# Fitting a nanobody to an Ig-like domain

A proline sits in a loop of our target, an Ig-like domain-containing protein from Cucujiformia, offering its ring for packing and its backbone for hydrogen bonding. Nearby lies a patch of phenylalanines.

Target sequence: MEESYFDIIDIQAQAEIQGAPELYIRAGSLLRLVCTLKHSTEPPAFVFWFHEQRMINYDQGISVVESRSSSILHLQDADKSHNGNYTCSPSNAVPASINVHVLNATADLKSISS

Starting nanobody: QVQLVESGGGLVQPGGRLRLSCAASGFTSILYAIQWYRQSPGTERELVAAINWMVGGTDYGDSVKGRFTISRDNAKTTVYLEMNSLKPEDTATYYCSALEVGRRYWGRGTQVTVSS

The predicted pose of the binder on its target:
Amino acid sequence: MEESYFDIIDIQAQAEIQGAPELYIRAGSLLRLVCTLKHSTEPPAFVFWFHEQRMINYDQGISVVESRSSSILHLQDADKSHNGNYTCSPSNAVPASINVHVLNATADLKSISS
Amino acid sequence: QVQLVESGGGLVQPGGRLRLSCAASGFTSILYAIQWYRQSPGTERELVAAINWMVGGTDYGDSVKGRFTISRDNAKTTVYLEMNSLKPEDTATYYCSALEVGRRYWGRGTQVTVSS
């Protein structure tokens, strides 16, 4: 488990989303997703954000702030249409995802406890 | 279970062209991207080209922009790398890589040799 570990490190460049695998927020609050790049020294050429299978980087109401090792998605006033899987896909790293649950009813809380 | 099979490598003269293929199969999760990397002995593995499977967006390493083109077969999970205006510097083993959330897969590689 010694020298082969070295080769594995080269292939481990990957995204991580803070709070994965699940995030629960109240309707009307800020949805803030922080994607960080691990095990790479170069910033990505681009970072695509997906909600389900649709790129959302340029959607009205979405703000994406990029730095050398992170991409932060902001969405004010979240509602049930924002439920679901979000994926951060940097050009130079393995993508990561998180499931977002926007809660505004007792029925939603029941699904968490069951 | 995931399989990536590269083909199309070979020996070619400077200025020549080759087309590499990567046949991908066995995925049980959503495929986000397929990429081509290359590596010469004693060097780091270098990104050559990438295609985002979800939206079709492409990107290229600076050293191959304008000379190489990545594309896909919509009917199959197959990706192509058209390599034009080949140079001795392009000599390397070319690897196909596939990306799922949290996971990267590699093919065994195909050799491209550009001989002056």
């Amino acid at each position: 488990m010694e020298e082969s570990y070295f080769d594995i490190i080269d292939i481990q460049a990957q995204a991580e989303i803070q709070g994965a695998p699940e995030l629960y927020i109240r309707a009307g609050s800020l949805l803030r997703l922080v994607c960080t790049l691990k095990h790479s020294t170069e910033p990505p050429a681009f970072v695509f954000w997906f909600h389900e299978q649709r790129m959302i980087n340029y959607d009205q109401g979405i703000s994406v702030v990029e730095s050398r090792s992170s991409s932060i998605l902001h969405l004010q006033d979240a509602d049930k249409s924002h439920n679901g899987n979000y994926t951060c896909s940097p050009s130079n790293a393995v993508p990561a995802s998180i499931n977002v649950h926007v809660l505004n009813a007792t029925a939603d809380l029941k699904s968490i406890s069951s | 279970q995931v399989q990536l099979v590269e083909s199309g490598g070979g020996l070619v003269q400077p200025g020549g062209r080759l087309r590499l293929s990567c046949a991908a199969s066995g995925f049980t999760s959503i495929l986000y991207a397929i990429q081509w990397y290359r590596q010469s002995p004693g060097t780091e593995r270098e990104l050559v080209a990438a295609i985002n499977w979800m939206v079709g967006g492409t990107d290229y390493g600076d050293s191959v922009k304008g000379r190489f083109t990545i594309s896909r077969d919509n009917a199959k999970t197959t990706v192509y790398l058209e390599m034009n205006s080949l140079k001795p510097e392009d000599t390397a083993t070319y690897y196909c890589s596939a990306l799922e959330v949290g996971r990267r897969y590699w093919g065994r590689g195909t050799q491209v040799t550009v001989s002056s």

Every structure here, and every gain, loss or tie, is computed rather than measured. Numbering runs sequentially along each chain, without an antibody scheme.

That proline is the target's P95. The binder's CDR3 lies against it, CDR2 covers the phenylalanines, and Y32 in CDR1 bridges the two areas. Each step alters the baseline, meaning the best design so far.

## 1. N52W, M54L and D59V

Is binding preserved with N52W, M54L and D59V in CDR2? It is predicted to be preserved and improved. N52 packs only against the target's F48, whereas W52 also reaches F46 and S91. L54 keeps the methionine's contacts with the target's F50 and Q53, and V59 replaces a charge against F46. More nonpolar surface plausibly suits this aromatic patch, though no single substitution can take the credit. All three enter the baseline.

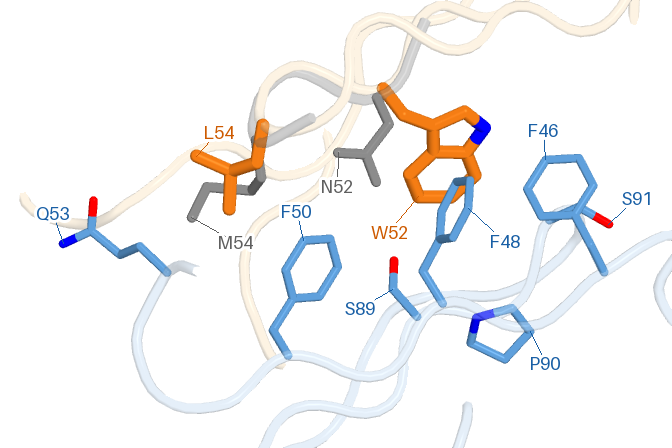
N52W and M54L near the target's F46, F48, F50 and Q53, with old side chains gray, new ones orange and target residues blue. Dashes in these pictures mark polar contacts in a single prediction; some don't hold up in repeat predictions, and the text doesn't count them.

## 2. Y32L, E100L, V101N and G102F

Is binding worse or better with Y32L, E100L, V101N and G102F? Far worse, by prediction, and no reliable pose emerges. In the baseline, Y32 packs against the target's F50, T87 and P95 and hydrogen-bonds to T87. In CDR3, E100 grazes the target's V94 and P95, V101 rests on A96 and S97, and G102 makes a backbone hydrogen bond with P95. With so much disturbed, we cannot assign blame.

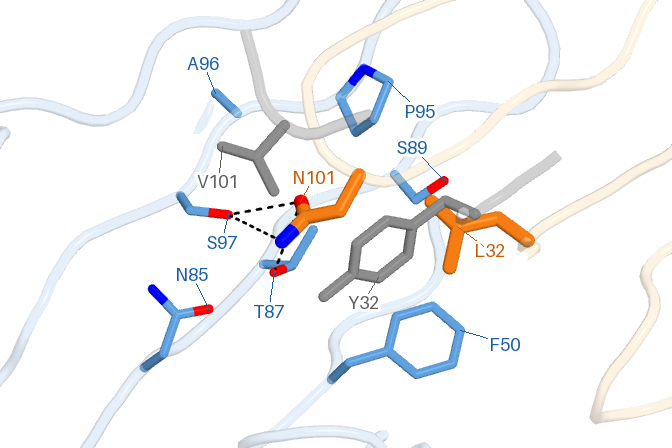
Y32L and V101N beside the target's F50, T87, P95, A96 and S97.

## 3. G102I

How would G102I alone change the binder's engagement with the target? Modelled engagement weakens sharply, leaving no dependable placement. Isoleucine can still donate a backbone hydrogen bond, but its branched side chain may crowd the approach to the target's P95 or resist the conformation that glycine adopts.

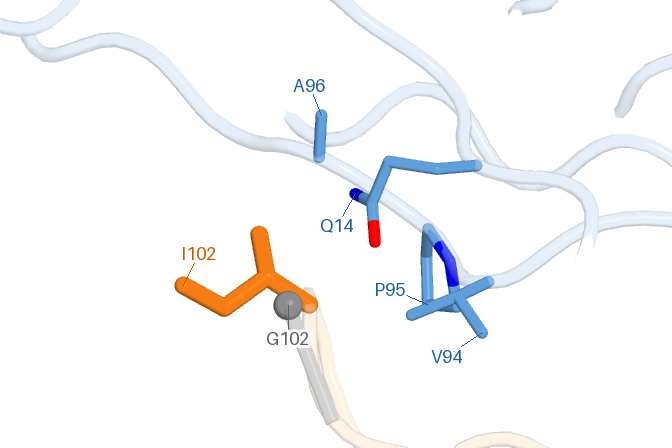
G102I overlaid on the baseline pose, near the target's Q14, V94 and P95.

## 4. Y32S, L54S, L99M and G102Y

How would Y32S, L54S, L99M and G102Y change the interaction? They are expected to weaken it greatly, and the pose becomes uncertain. The serines strip away side chains that cover the target's F50, methionine replaces the leucine on V94 and P95, and a large ring displaces glycine. Any of these could contribute.

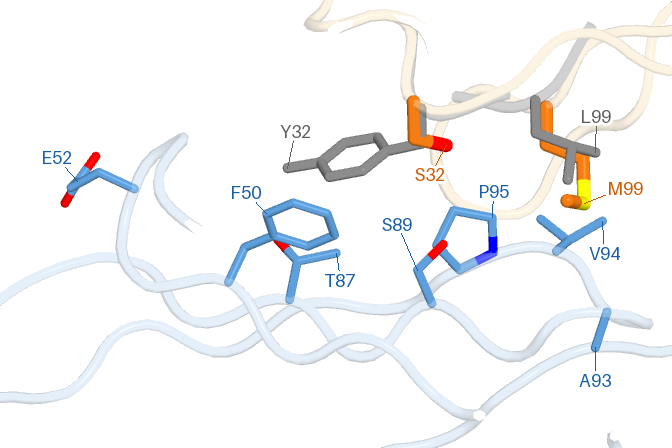
Y32S and L99M overlaid on the baseline pose, near the target's F50, T87, V94 and P95.

## 5. L99Y

Would L99Y leave the binder binding any differently from the baseline? Yes, much more weakly in the prediction, with no settled pose. L99 in CDR3 lies against the target's V94 and P95, where a longer, rigid ring probably lacks room.

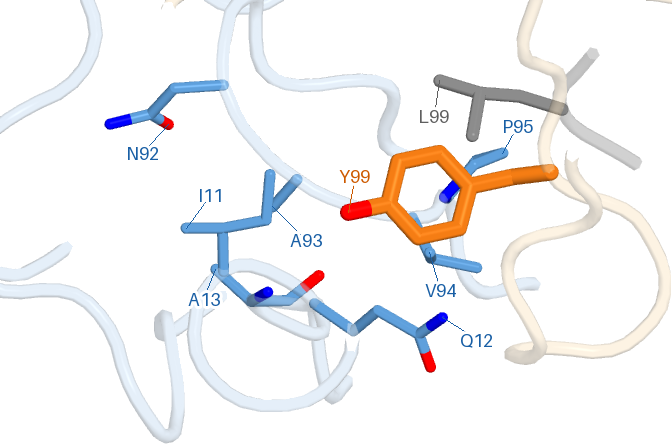
L99Y overlaid on the baseline pose, near the target's A93, V94 and P95.

## 6. Y32L

How does Y32L by itself alter the interaction? The computed interaction is greatly diminished, and the binder cannot be placed with confidence. Leucine is hydrophobic, but lacks both the flat ring that spans the target's F50 and P95 and the hydroxyl available to T87. Hydrophobicity alone seems insufficient.

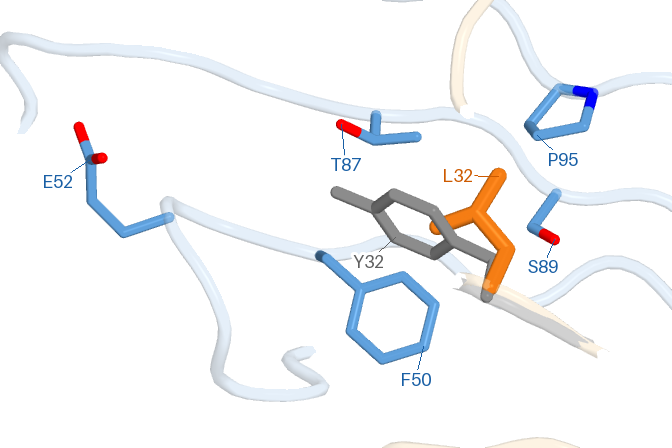
Y32L overlaid on the baseline pose, near the target's F50, T87 and P95.

## 7. V101N

Is binding preserved with V101N alone? No, predicted binding falls steeply and no convincing pose remains. Valine packs on the target's strand at A96 and S97. An amide there may have to shed water without finding hydrogen bonds in return.

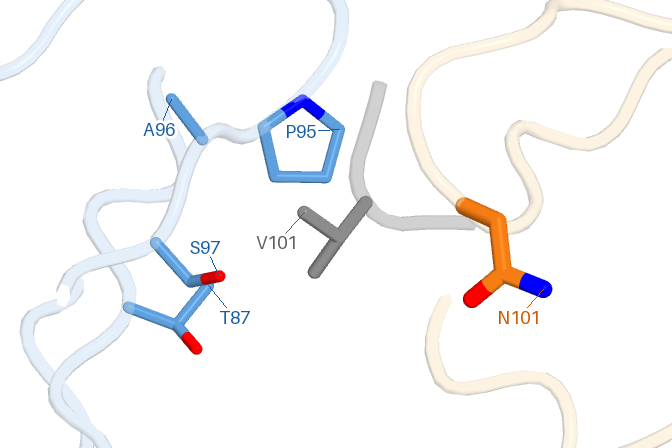
V101N overlaid on the baseline pose, near the target's P95, A96 and S97.

## 8. Y32A

Is binding worse or better with Y32A? It is predicted to be far worse, again without a trustworthy pose. A methyl group can hardly span the target's F50, T87 and P95. Since leucine also falls short, the tyrosine's shape and reach appear to matter.

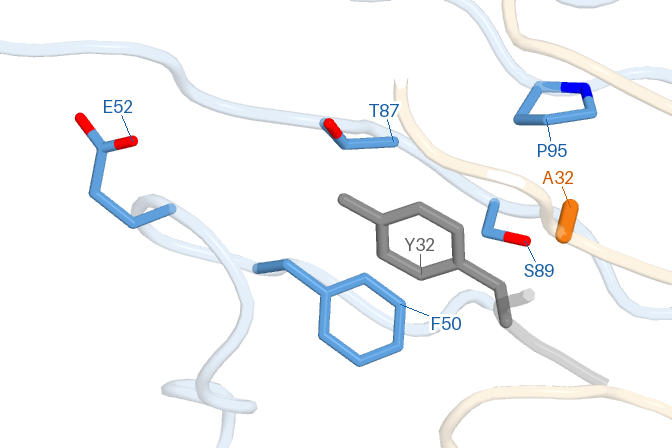
Y32A beside the target's F50, T87 and P95.

## 9. W52D

How would W52D change engagement? It weakens it severely in the model, leaving the pose unresolved. The broad indole covering the target's F46, F48 and S91 gives way to a small carboxylate, which probably loses packing and is costly to bury against phenylalanines.

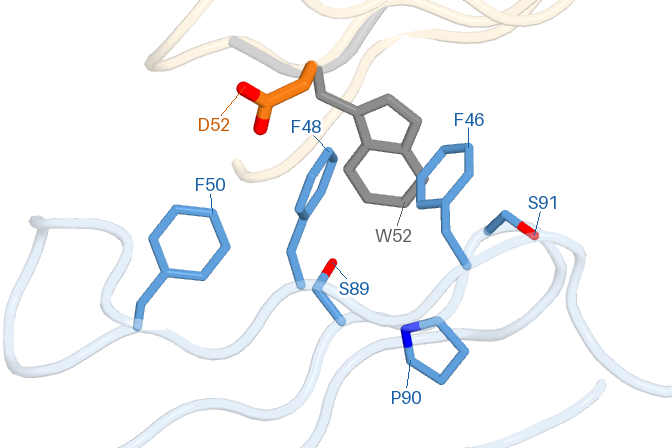
W52D overlaid on the baseline pose, near the target's F46, F48 and S91.

## 10. L99S, G102Q and R104K

How would L99S, G102Q and R104K change the interaction? They would weaken it, according to the prediction, and no firm pose is found. These CDR3 substitutions alter residues that meet the target's V94 and P95, the P95 backbone and Q12, respectively. Their effects cannot be separated, and the baseline remains that of step 1.

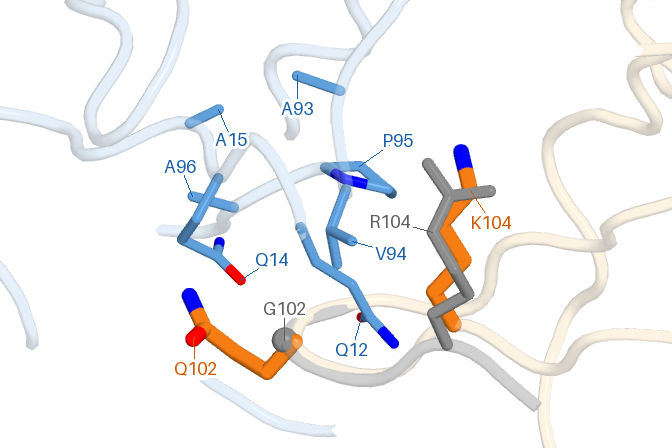
G102Q and R104K near the target's Q12, Q14, V94 and P95.

## 11. G57R

Would G57R leave the binder binding any differently? Yes, it is predicted to bind more strongly. This CDR2 glycine has no lasting contact, while arginine packs on the target's F46 and F48. Its long chain and flat, charged tip suit aromatic rings, which likely explains the gain. R57 joins the baseline.

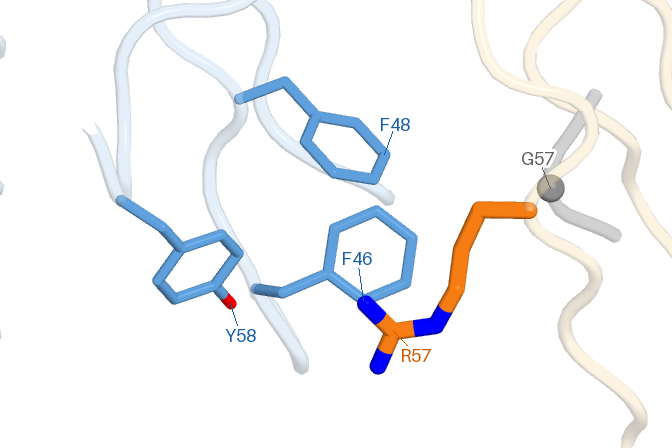
G57R beside the target's F46, F48 and Y58.

## 12. Y32R, R57Q and V101I

How do Y32R, R57Q and V101I alter the interaction? The modelled interaction is heavily diminished, with no credible pose. The binder gives up its ring at the target's F50 and T87 and its arginine on F46 and F48, while enlarging the residue at P95, A96 and S97. Earlier steps make Y32R a suspect, without isolating it.

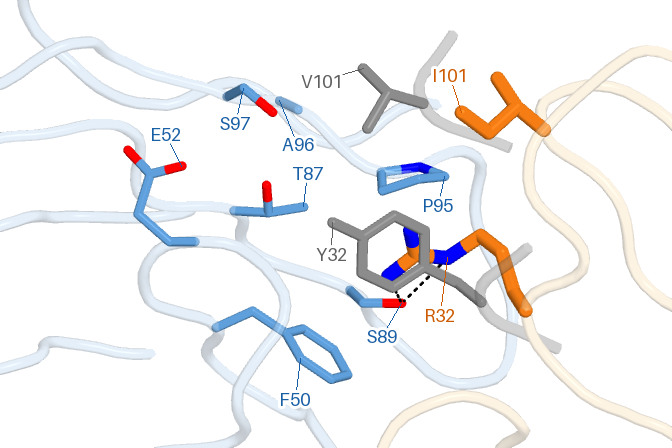
Y32R and V101I near the target's F50, T87, P95 and S97.

## 13. A33L

Is binding preserved with A33L in CDR1? Yes, and predicted to improve. Alanine makes no steady contact, but leucine reaches the target's S91, perhaps filling a gap. Elsewhere, the binder's L31 and W52 gain the target's F50, and V59 gains A45. Y32 loses its contacts with F50 and T87, hydrogen bond included, so that bond appears dispensable here. L33 is carried forward.

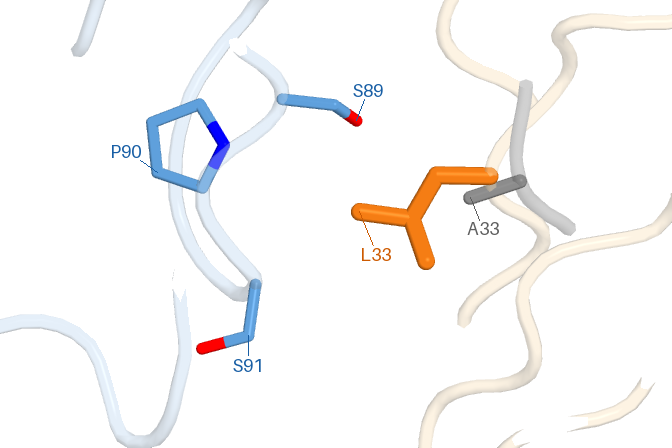
A33L beside the target's S89, P90 and S91.

## 14. L99A

Is binding worse or better with L99A? Neither, as predicted binding is about the same. Leucine touches the target's A93, V94 and P95; alanine keeps only V94, which the binder's R104 now also contacts. Recalling L99Y, this position seems to tolerate shrinking better than growth. The baseline keeps leucine.

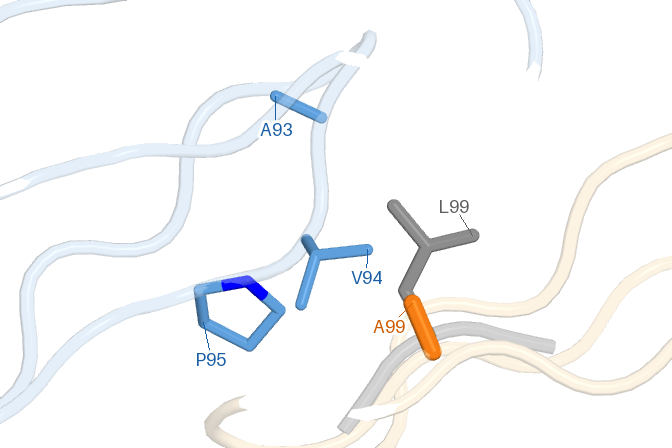
L99A beside the target's A93, V94 and P95.

## 15. L31F, A50L, L99A and G102N

How would L31F, A50L, L99A and G102N change engagement? They strengthen computed engagement, and the pose shifts. N102 keeps the backbone bond with the target's P95 and adds a hydrogen bond to Q14. The binder's L50 in CDR2 packs on the target's S91, which alanine only brushes. F31 loses leucine's contact with the target's F50, and A99 just skims P95.

Y32 regains the target's F50 and T87, hydrogen bond included, while W52 leaves F50 and V101 leaves P95. The new contacts of N102 and L50 are plausible contributors, but neither is tested alone. All four substitutions enter the baseline.

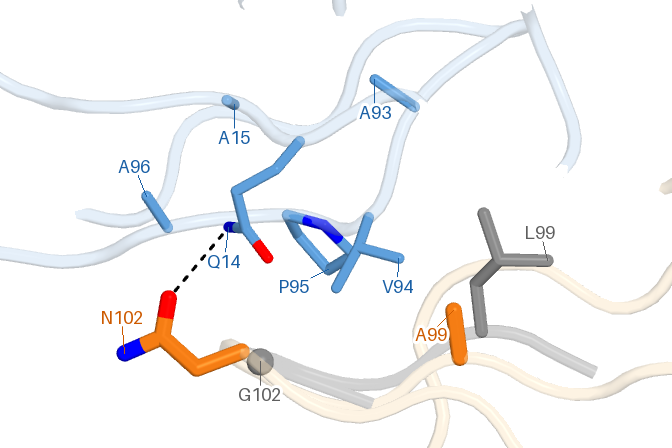
G102N and L99A near the target's Q14, V94 and P95.

## 16. I30L, Y32F and N102D

How would I30L, Y32F and N102D change the interaction? They are expected to weaken it. L30 in CDR1 still packs on the target's Q53, and D102 retains the bonds to Q14 and P95. F32 keeps the ring's packing but cannot hydrogen-bond to T87. That loss, or the new charge at 102, could be responsible; the contacts do not settle it.

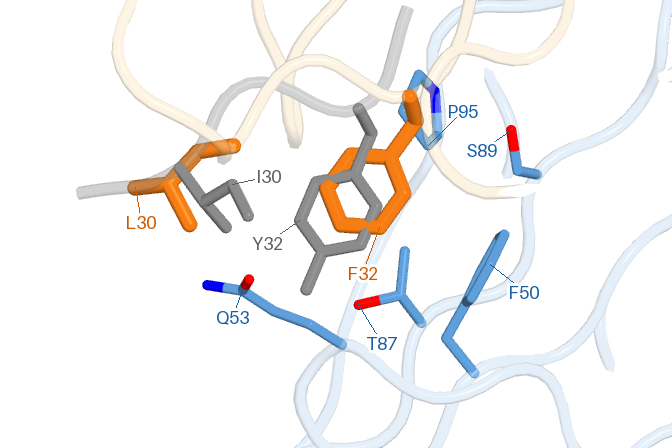
Y32F and I30L near the target's F50, Q53, T87 and P95.

## 17. L33V

Would L33V leave the binder binding any differently? Yes, more weakly by prediction. Leucine packs on the target's S91, while valine only grazes S89 and P90. The binder's Q35 also loses its hydrogen bond to the S91 backbone. Like alanine, valine seems too short.

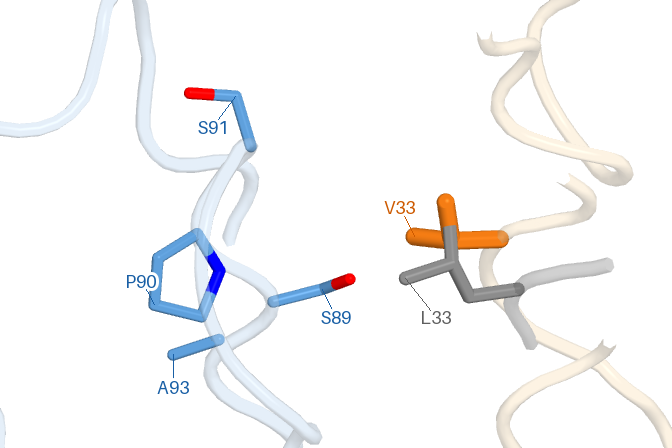
L33V beside the target's S89, P90 and S91.

## What this target wants

The best design comes from step 15 and is predicted to bind far better than the start, with a confidently modelled interface. It carries L31F, A33L, A50L, N52W, M54L, G57R, D59V, L99A and G102N.

Final sequence: QVQLVESGGGLVQPGGRLRLSCAASGFTSIFYLIQWYRQSPGTERELVALIWWLVGRTVYGDSVKGRFTISRDNAKTTVYLEMNSLKPEDTATYYCSAAEVNRRYWGRGTQVTVSS

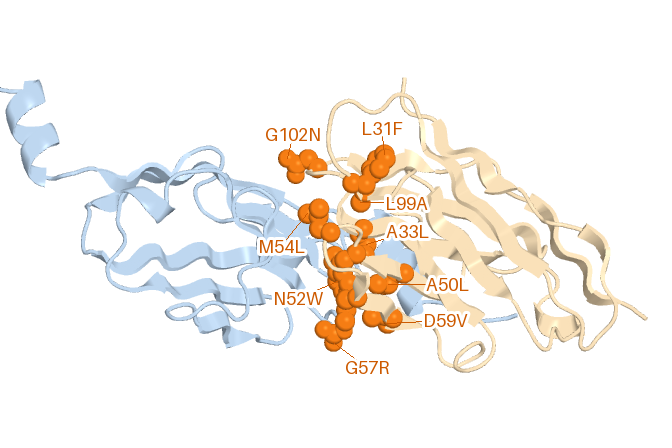
The final complex, with the target pale blue, the binder pale orange and side chains that differ from the start as orange spheres.

The predictions favor broad coverage of the target's F46, F48 and F50: tryptophan at binder position 52, arginine at 57, nonpolar residues at 54 and 55, and tyrosine at 32 reaching across to T87 and P95. At the target's S91, they favor leucine at 33, accompanied by L50 and the hydrogen bond from Q35.

Around the target's P95, they favor valine at binder position 101, alanine or leucine at 99, and a residue at 102 that keeps the backbone bond, with asparagine also reaching Q14. They argue against leucine or alanine at 32, shorter side chains at 33, aspartate at 52, tyrosine at 99, asparagine at 101 and isoleucine at 102.